# An antibody Fv against a bacterial DUF3143 domain

The surface this antibody covered on its target, a bacterial DUF3143 domain-containing protein, consisted of β-strands and their adjoining loops. Methionine, leucine and isoleucine side chains lay among charged and polar ones. Both the structures and the verdicts on whether binding rose, fell or held came from computation, not measurement.

Target sequence: MAALPPESTPLNQHSLPALEAWLQQLGAVRMDDTPCQWMLERSEWRALLLLEREDLKVIWHPGSLEAMVQCSLPYGLSRADVEAAIQAGP

Starting Fv: VH: QVQLQQSGPRLVRPSQTLSLTCAISGDSVSNSFRDWNWIRQSPSRGLEWLGYTFYFSKWHNDYAVSVKSRITVNPDTSRNQFTLQLNSVTPEDTALYYCARSSLILPFSYWGQGTLVTVSS VL: QSALTQPASVSGSPGQSITISCTGTSSNIGGNDFVSWYQQHPDKAPKVLLYYVNYRASGVSSRFSGSKSGNTASLTISGLQAEDQADYHCSSITSNNQTVFGGGTKLTVL

Predicted structure:
């Protein structure tokens, strides 16, 4: 498991193994069909995390009947800021 | 090897309840990352999503507005299957019915074999 | 009627490129990127080609591509082949979490 840079480090300065280690520490699970798609579950929502070329895309599905919400988080953001945005939910 | 196998009657009389079953192999109906859907197809209306069930902390449902007053989709974890019940059917409910699996934005990538249901006297 | 509008039919010759449009509203195609395309041969269940506008499903040829502009999504098939003759359906998810389909497009390969 790769060591993580400090949390203030922008995501674009993480190796792919570091990004994967970080996602595993968040509790995300890799989707069976692709290496760049991860699912994260919390008490109030499920989320799909897509490792795209320039952005981490987050798609939240609330545990209710509300519509899915999406956002793109540029890899130039710090890991701390990206993590806070994901954890805050839709 | 995810497979969806459908069963149920092919002829239903008007005003009765249409009931279909979809048995799942290679996955679990209670997998919290999956949604379990019913979709129908007719020449006049094409493909029509009817609704789904999914497990996330508890069981949830969502239904198409057009059928919401008449439809129920239920999981059966002991048999690893899910069912469609459509009440008060009319001949306009005649269609080819499919079950299908989806996961958030991952679309209907696994489909049952289809069941042509005719509603007539 | 279908929530999404597709042409009833399109045709092309082998080796050509064709495009199938799918037009909705700001409450579905225009409001999010949850657009998918399905191929359906006679007497078969639909098979997913594309999702999230332009992601190809596993095993789908790179000849299939997708795009979206405003309220219109497009499926493009390049290098048309005889086996591409089929019905094509688009789908989207509405702002109130409903899945909707287009009316379908019959592609004829001449």
């Amino acid at each position: 498991m790769a060591a993580l840079p400090p949390e203030s480090t922008p995501l674009n300065q993480h190796s792919l193994p570091a990004l994967e280690a970080w996602l595993q520490q968040l509790g995300a699970v890799r989707m069976d069909d692709t290496p760049c798609q991860w699912m994260l579950e919390r008490s109030e929502w499920r989320a799909l995390l897509l490792l795209e070329r320039e952005d981490l895309k987050v798609i939240w599905h609330p545990g209710s009947l509300e519509a899915m919400v999406q956002c793109s988080l540029p890899y130039g953001l710090s890991r701390a800021d990206v993590e806070a945005a994901i954890q805050a939910g839709p | 090897q995810v497979q969806l196998q459908q069963s149920g009657p092919r002829l239903v009389r008007p005003s009765q309840t249409l009931s279909l079953t979809c048995a799942i192999s290679g996955d679990s109906v209670s997998n919290s990352f999956r949604d379990w859907n019913w979709i129908r197809q007719s020449p006049s209306r094409g493909l029509e999503w009817l609704g789904y069930t999914f497990y996330f902390s508890k069981w949830h449902n969502d239904y198409a507005v057009s059928v919401k007053s008449r439809i129920t989709v239920n999981p059966d974890t002991s048999r690893n299957q899910f069912t469609l019940q459509l009440n008060s059917v009319t001949p306009e409910d005649t269609a080819l019915y499919y079950c299908a699996r989806s996961s958030l934005i991952l679309p209907f990538s696994y489909w049952g074999q289809g069941t042509l249901v005719t509603v007539s006297s | 009627q279908s929530a999404l509008t597709q042409p009833a039919s399109v045709s092309g010759s082998p080796g050509q490129s064709i495009t199938i449009s799918c037009t909705g509203t700001s409450s579905n195609i225009g409001g999010n990127d949850f657009v998918s395309w399905y191929q359906q041969h006679p007497d078969k269940a639909p098979k997913v080609l594309l999702y999230y506008v332009n992601y190809r499903a596993s095993g789908v040829s790179s000849r299939f591509s997708g795009s979206k502009s405003g309220n219109t999504a497009s499926l493009t098939i390049s290098g048309l082949q005889a086996e591409d003759q089929a019905d094509y359906h688009c789908s989207s998810i509405t702002s109130n979490n409903q899945t909707v389909f287009g009316g379908g497009t019959k592609l004829t390969v001449l």

Antibody residues are labelled HC (heavy chain) or LC (light chain), and unlabelled residues belong to the target. Numbering is sequential along each chain. Each round modified the current lead, initially the starting Fv, and only improvements were carried forward.

## Round 1: LC Y51N

The framework substitution LC Y51N made predicted binding far weaker. The tyrosine had hydrogen-bonded to target Gln37, and the variant could not be placed reliably on the target. Asparagine also forms hydrogen bonds, but it was probably too short to span the same gap.

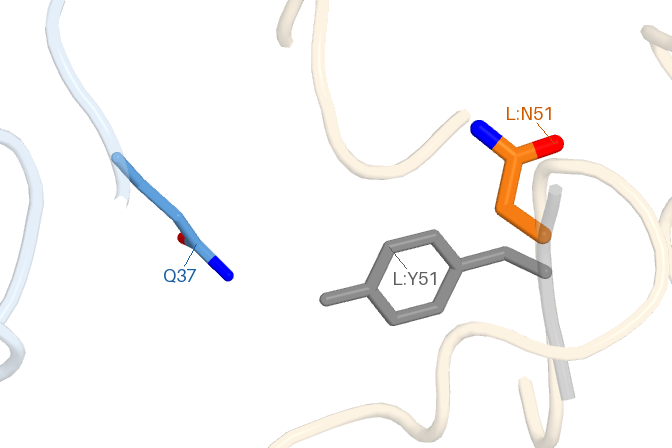
LC Y51N is shown near Gln37, with the old side chain gray, the new one orange and target residues blue. Each close-up shows one of several predicted models, with close polar atoms joined by dashes; the description keeps to bonds found in a majority of the models.

## Round 2: HC S57T

HC S57T, in CDR-H2, left predicted binding about the same. Serine and threonine both only grazed Ser43, so the added methyl group apparently had little to engage.

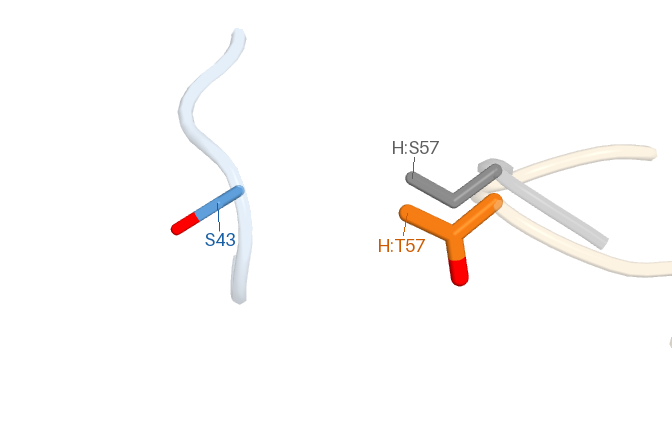
HC S57T is shown beside target Ser43.

## Round 3: LC S95W

The predicted effect of LC S95W, in CDR-L3, was neutral. Despite its much larger surface, tryptophan made only the marginal contact with Ala67 that serine had, suggesting a position at the rim of the interface.

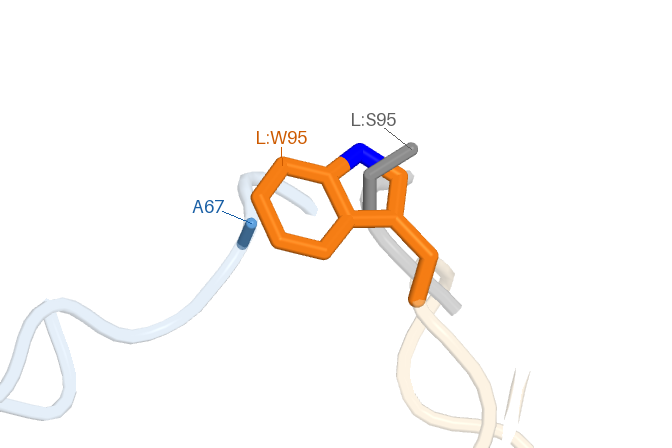
LC S95W is shown beside target Ala67.

## Round 4: LC N97K

LC N97K, also in CDR-L3, was expected neither to help nor to hurt. Asparagine had brushed the loop from Leu65 to Met68. The longer lysine lay against Leu65 and hydrogen-bonded to the backbone of Ser64 and Glu66. The cost of ordering and desolvating a flexible, charged side chain may have offset these contacts.

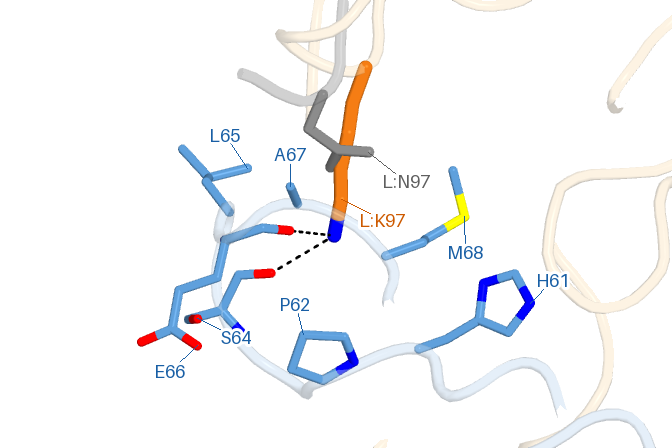
LC N97K is shown with the target segment from His61 to Met68.

## Round 5: HC F54Q

With HC F54Q, in CDR-H2, predicted binding was essentially unchanged. The phenyl ring had rested on Arg46 and His61, whereas glutamine scarcely reached Arg46. The salt bridge from HC Asp35 to Arg46 also disappeared, as did the contact of HC Phe56 with Ser43. The contacts did not explain why these losses were tolerated.

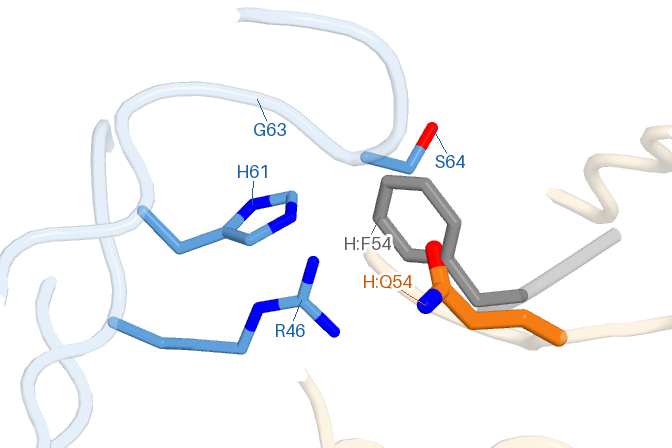
HC F54Q is shown with target Arg46, His61, Gly63 and Ser64.

## Round 6: HC S32Y

HC S32Y, in CDR-H1, gave stronger predicted binding and became the current lead. Serine had made a hydrogen bond to Glu41 and a backbone hydrogen bond with Arg46, while tyrosine packed against Glu41 instead. Elsewhere, HC Phe54 gained contact with Ser64, HC Leu106 with Gln37 and LC Phe34 with Gln70. The benefit may therefore have come from a wider resettling of the interface as much as from the ring itself.

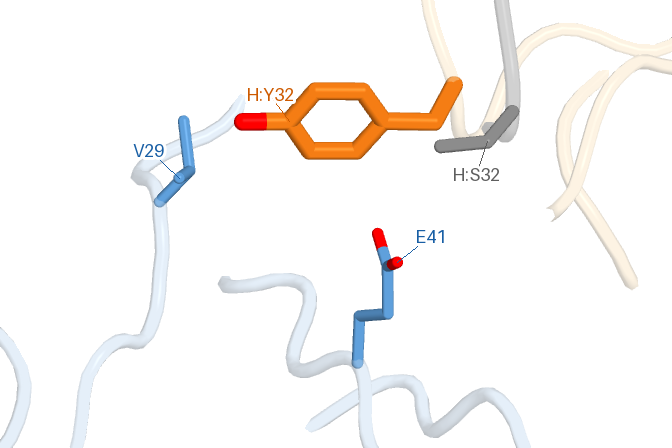
HC S32Y is shown with target Val29 and Glu41.

## Round 7: HC F54T + HC L106H

The predicted effect of HC F54T + HC L106H, in CDR-H2 and CDR-H3, was negative. Threonine kept none of the ring's contacts with Arg46, His61 and Ser64. Histidine traded leucine's packing against Gln37 and Leu48 for a hydrogen bond to Gln37. Among other shifts, HC Arg34 lost its salt bridge with Asp32. Reduced nonpolar burial was a plausible cause, but neither substitution was tested alone.

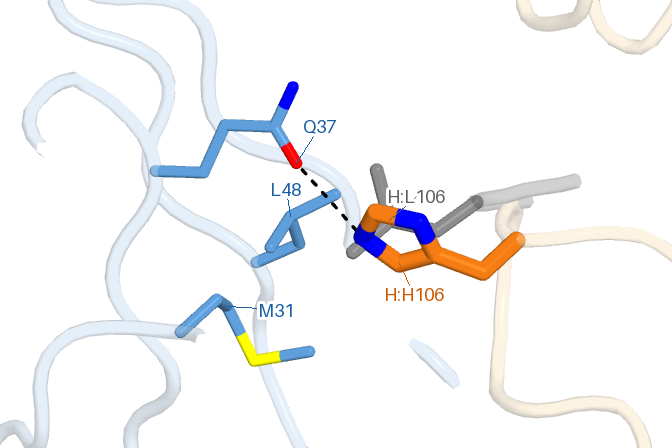
HC L106H is shown with target Met31, Gln37 and Leu48.

## Round 8: HC F56R + LC N97L

Predicted binding was much weaker with HC F56R + LC N97L, in CDR-H2 and CDR-L3. HC Phe56 had covered Glu41, Arg42, Ser43, Trp45 and Arg46, and LC Asn97 had hydrogen-bonded to the Glu66 backbone. No dependable model of the new complex emerged. The introduced arginine might have been repelled by the nearby target arginines, and a leucine side chain cannot form hydrogen bonds, but the two effects could not be separated.

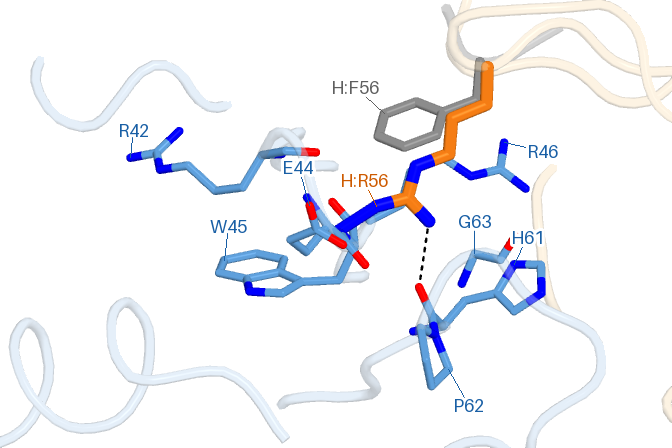
HC F56R is shown with target residues including Arg42, Glu44, Trp45 and Arg46.

## Round 9: HC F56L + HC L104I

HC F56L + HC L104I, in CDR-H2 and CDR-H3, was expected to help, and both substitutions joined HC Tyr32 in the current lead. HC Leu56 covered much the same stretch as phenylalanine had, exchanging Arg42 for Glu44. HC Ile104 kept Met39 and His61, gave up Met68 and reached Arg46 and Leu48.

Among the accompanying changes, HC Ser57 gained a hydrogen bond to the Ser43 backbone and LC Asp33 a salt bridge with Lys57, while HC Leu106 lost contact with Gln37 and Leu48. Both substitutions changed shape while remaining hydrophobic, which suggested a better steric fit, although the credit belonged to the pair.

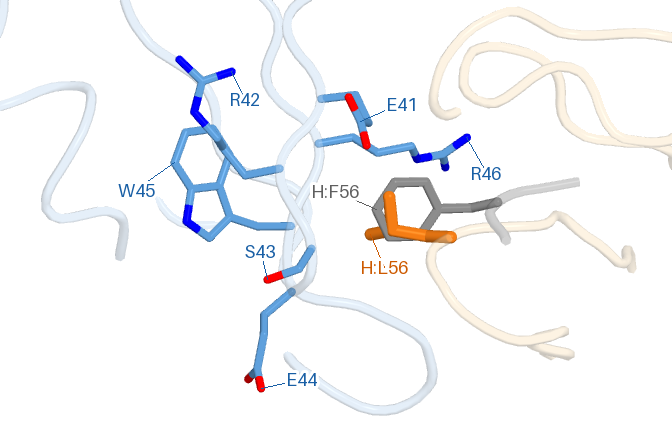
HC F56L is shown with the target segment from Glu41 to Arg46.

## Round 10: HC R34Y

HC R34Y, in CDR-H1, made little difference to predicted binding. In the current lead, arginine only skimmed Asp32, Met39 and Arg46. Tyrosine settled against Met31, as did neighbouring HC Phe33, but the latter lost Leu40 and Glu41. Packing seemed to have been redistributed without net benefit.

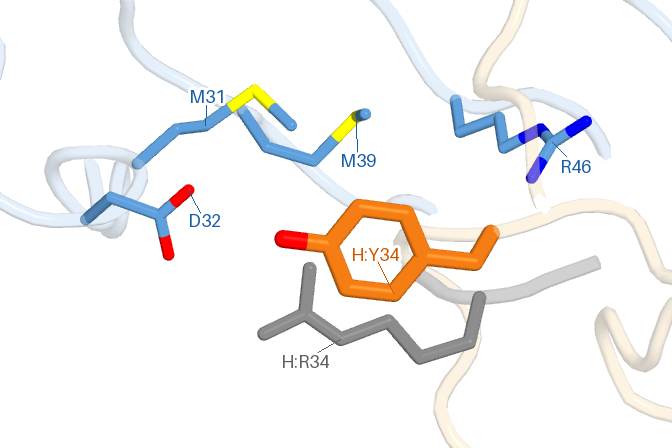
HC R34Y is shown with target Met31, Asp32, Met39 and Arg46.

## Round 11: HC F54A + HC S57Y

The CDR-H2 pair HC F54A + HC S57Y had a strongly negative predicted effect. Phenylalanine had contacted Arg46, His61 and Gly63, and serine had hydrogen-bonded to the Ser43 backbone. The variant's binding geometry was uncertain. Alanine may have left a gap, or tyrosine may have crowded the loop. Since glutamine had been tolerated at HC position 54, loss of the ring was not an obvious explanation by itself.

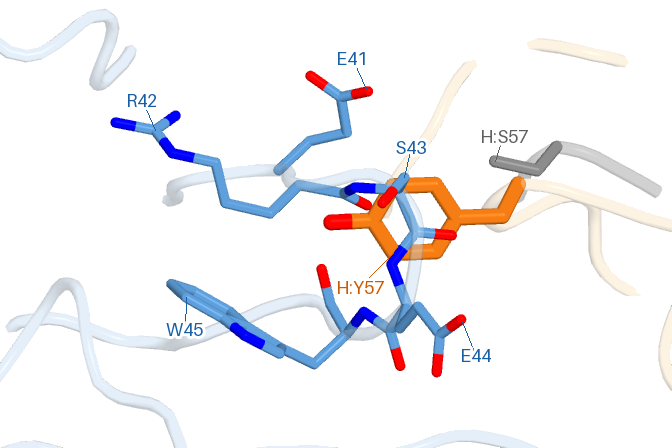
HC S57Y is shown near target Glu41 to Trp45, with the variant laid onto the earlier design's pose.

## Round 12: HC L56W + LC D33E

HC L56W + LC D33E, in CDR-H2 and CDR-L1, was expected to hurt severely. Leucine had fitted against Glu41 and Ser43 through Arg46, and aspartate had paired with Lys57. The new complex could not be modelled with confidence. Tryptophan may have been too bulky, although glutamate, which keeps the charge but extends it farther, could also have contributed.

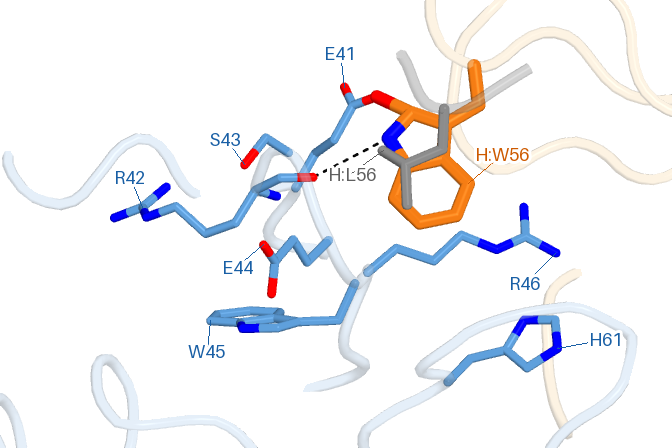
HC L56W is shown with target Glu41 to Arg46 and His61.

## Round 13: HC Y32T + HC L56I

Predicted binding held steady with HC Y32T + HC L56I, in CDR-H1 and CDR-H2. Threonine preserved the packing on Glu41 and the backbone hydrogen bond with Arg46 that tyrosine made in this lead, and added a hydrogen bond to Glu41. Isoleucine retained only Trp45 and Arg46 of leucine's partners, and LC Asp33 lost its salt bridge. Gains and losses may have cancelled.

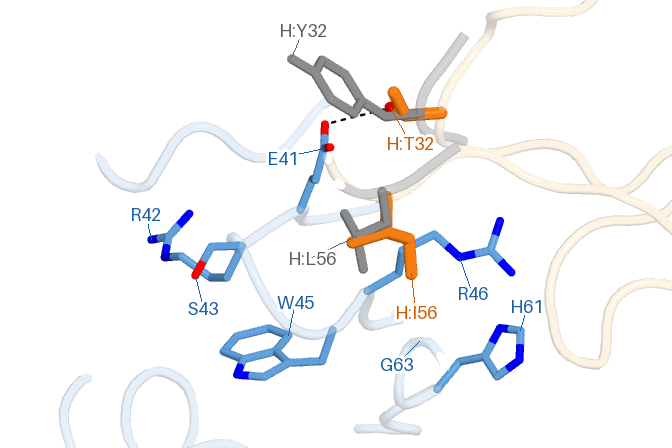
HC Y32T + HC L56I is shown with target residues including Glu41, Trp45 and Arg46.

## Round 14: LC N97G

LC N97G, in CDR-L3, had no appreciable predicted effect. Glycine gave up the hydrogen bond to the Glu66 backbone, while HC His60 gained one to the Gly63 backbone. As with lysine earlier, the result suggested that asparagine was dispensable here.

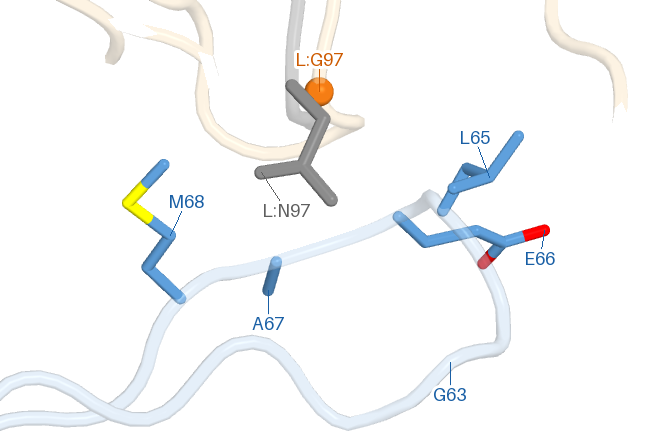
LC N97G is shown with target Gly63 and Leu65 to Met68.

## Round 15: LC Y55K

For LC Y55K, in CDR-L2, predicted binding was similar to that of the current lead. Tyrosine's packing against Gln37 gave way to a salt bridge between lysine and Glu52. Ion pairs must pay for displacing water, which may explain the even exchange.

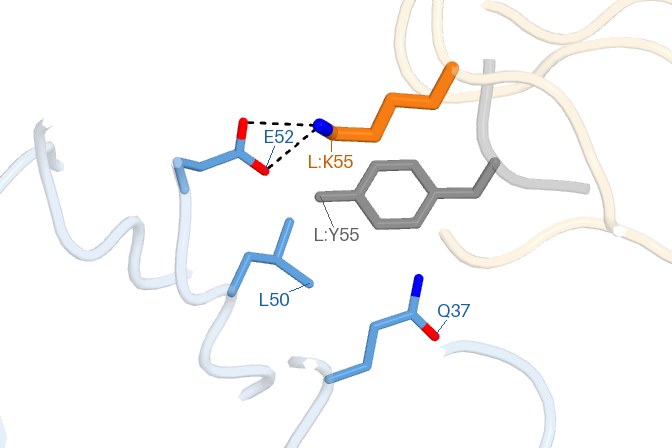
LC Y55K is shown with target Gln37, Leu50 and Glu52.

## Round 16: HC Y32S

HC Y32S, restoring the starting CDR-H1 residue, had a positive predicted effect and was carried forward. Serine kept the backbone hydrogen bond with Arg46 and replaced ring packing against Glu41 with a hydrogen bond, a natural pairing of hydroxyl and carboxylate. Round 6 had favored the opposite exchange, so the preference apparently depended on the intervening HC F56L + HC L104I. The contacts did not reveal how.

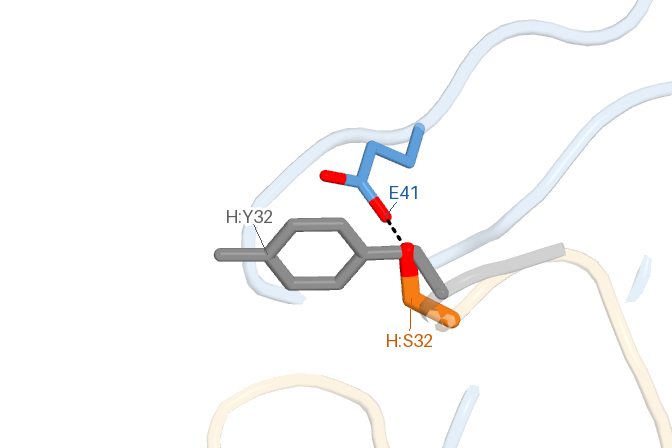
HC Y32S is shown beside target Glu41.

## Round 17: HC S32T + HC I105Q

HC S32T + HC I105Q, in CDR-H1 and CDR-H3, left predicted binding about level and was not retained. Threonine kept serine's hydrogen bonds and added packing against Glu41. Glutamine lay against His61 and Met68 as isoleucine had, perhaps using its methylene groups in place of the branched hydrocarbon.

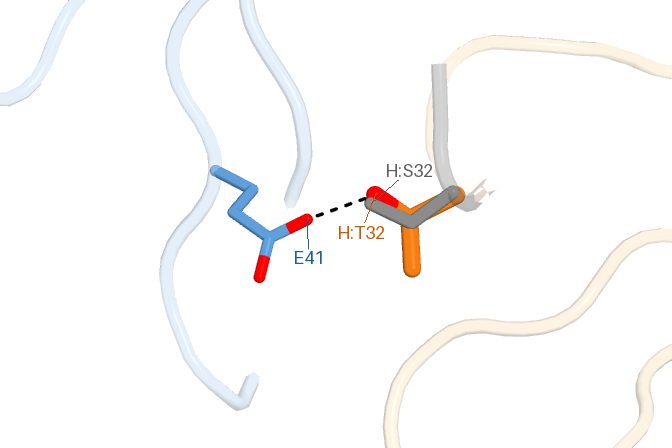
HC S32T is shown beside target Glu41.

## What the predictions favor

The best design was that of round 16, which differed from the start only by HC F56L + HC L104I. Its predicted binding was far stronger than the starting Fv's, and its interface was modelled with moderate confidence.

Final Fv: VH: QVQLQQSGPRLVRPSQTLSLTCAISGDSVSNSFRDWNWIRQSPSRGLEWLGYTFYLSKWHNDYAVSVKSRITVNPDTSRNQFTLQLNSVTPEDTALYYCARSSIILPFSYWGQGTLVTVSS VL: QSALTQPASVSGSPGQSITISCTGTSSNIGGNDFVSWYQQHPDKAPKVLLYYVNYRASGVSSRFSGSKSGNTASLTISGLQAEDQADYHCSSITSNNQTVFGGGTKLTVL

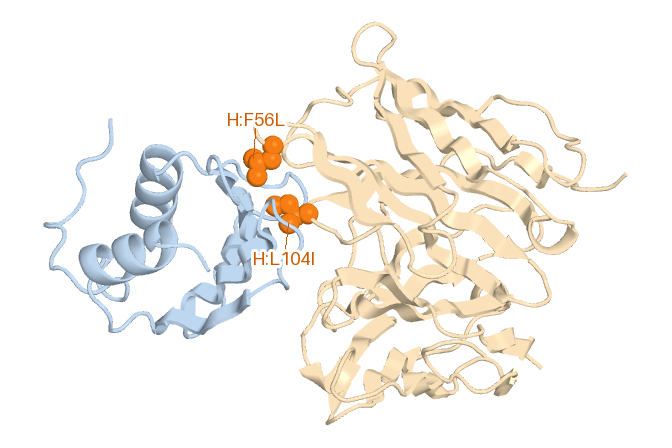
The final complex is shown with the target pale blue, the binder pale orange and the side chains that differ from the start as orange spheres.

The predictions favored medium-sized aliphatic side chains at two positions, selected together: HC Leu56 against Glu41 and Ser43 through Arg46, and HC Ile104 against Met39, Arg46, Leu48 and His61. With that pair present, a small hydroxyl side chain at HC position 32 suited Glu41. On the light chain, they favored keeping the reach of LC Tyr51 toward Gln37.

HC Phe33, LC Phe34 and LC Tyr52 supplied further aromatic packing, though none was varied. Salt bridges joined HC Asp35 to Arg46 and LC Asp33 to Lys57, but each was lost in some variant without a net predicted penalty. HC position 34 and LC positions 55, 95 and 97 accepted quite different side chains.

The clearest single change to avoid was shortening LC Tyr51 to asparagine. Arginine or tryptophan at HC position 56, and alanine or threonine at HC position 54, also warranted caution, although each was disfavored only in combination with another substitution.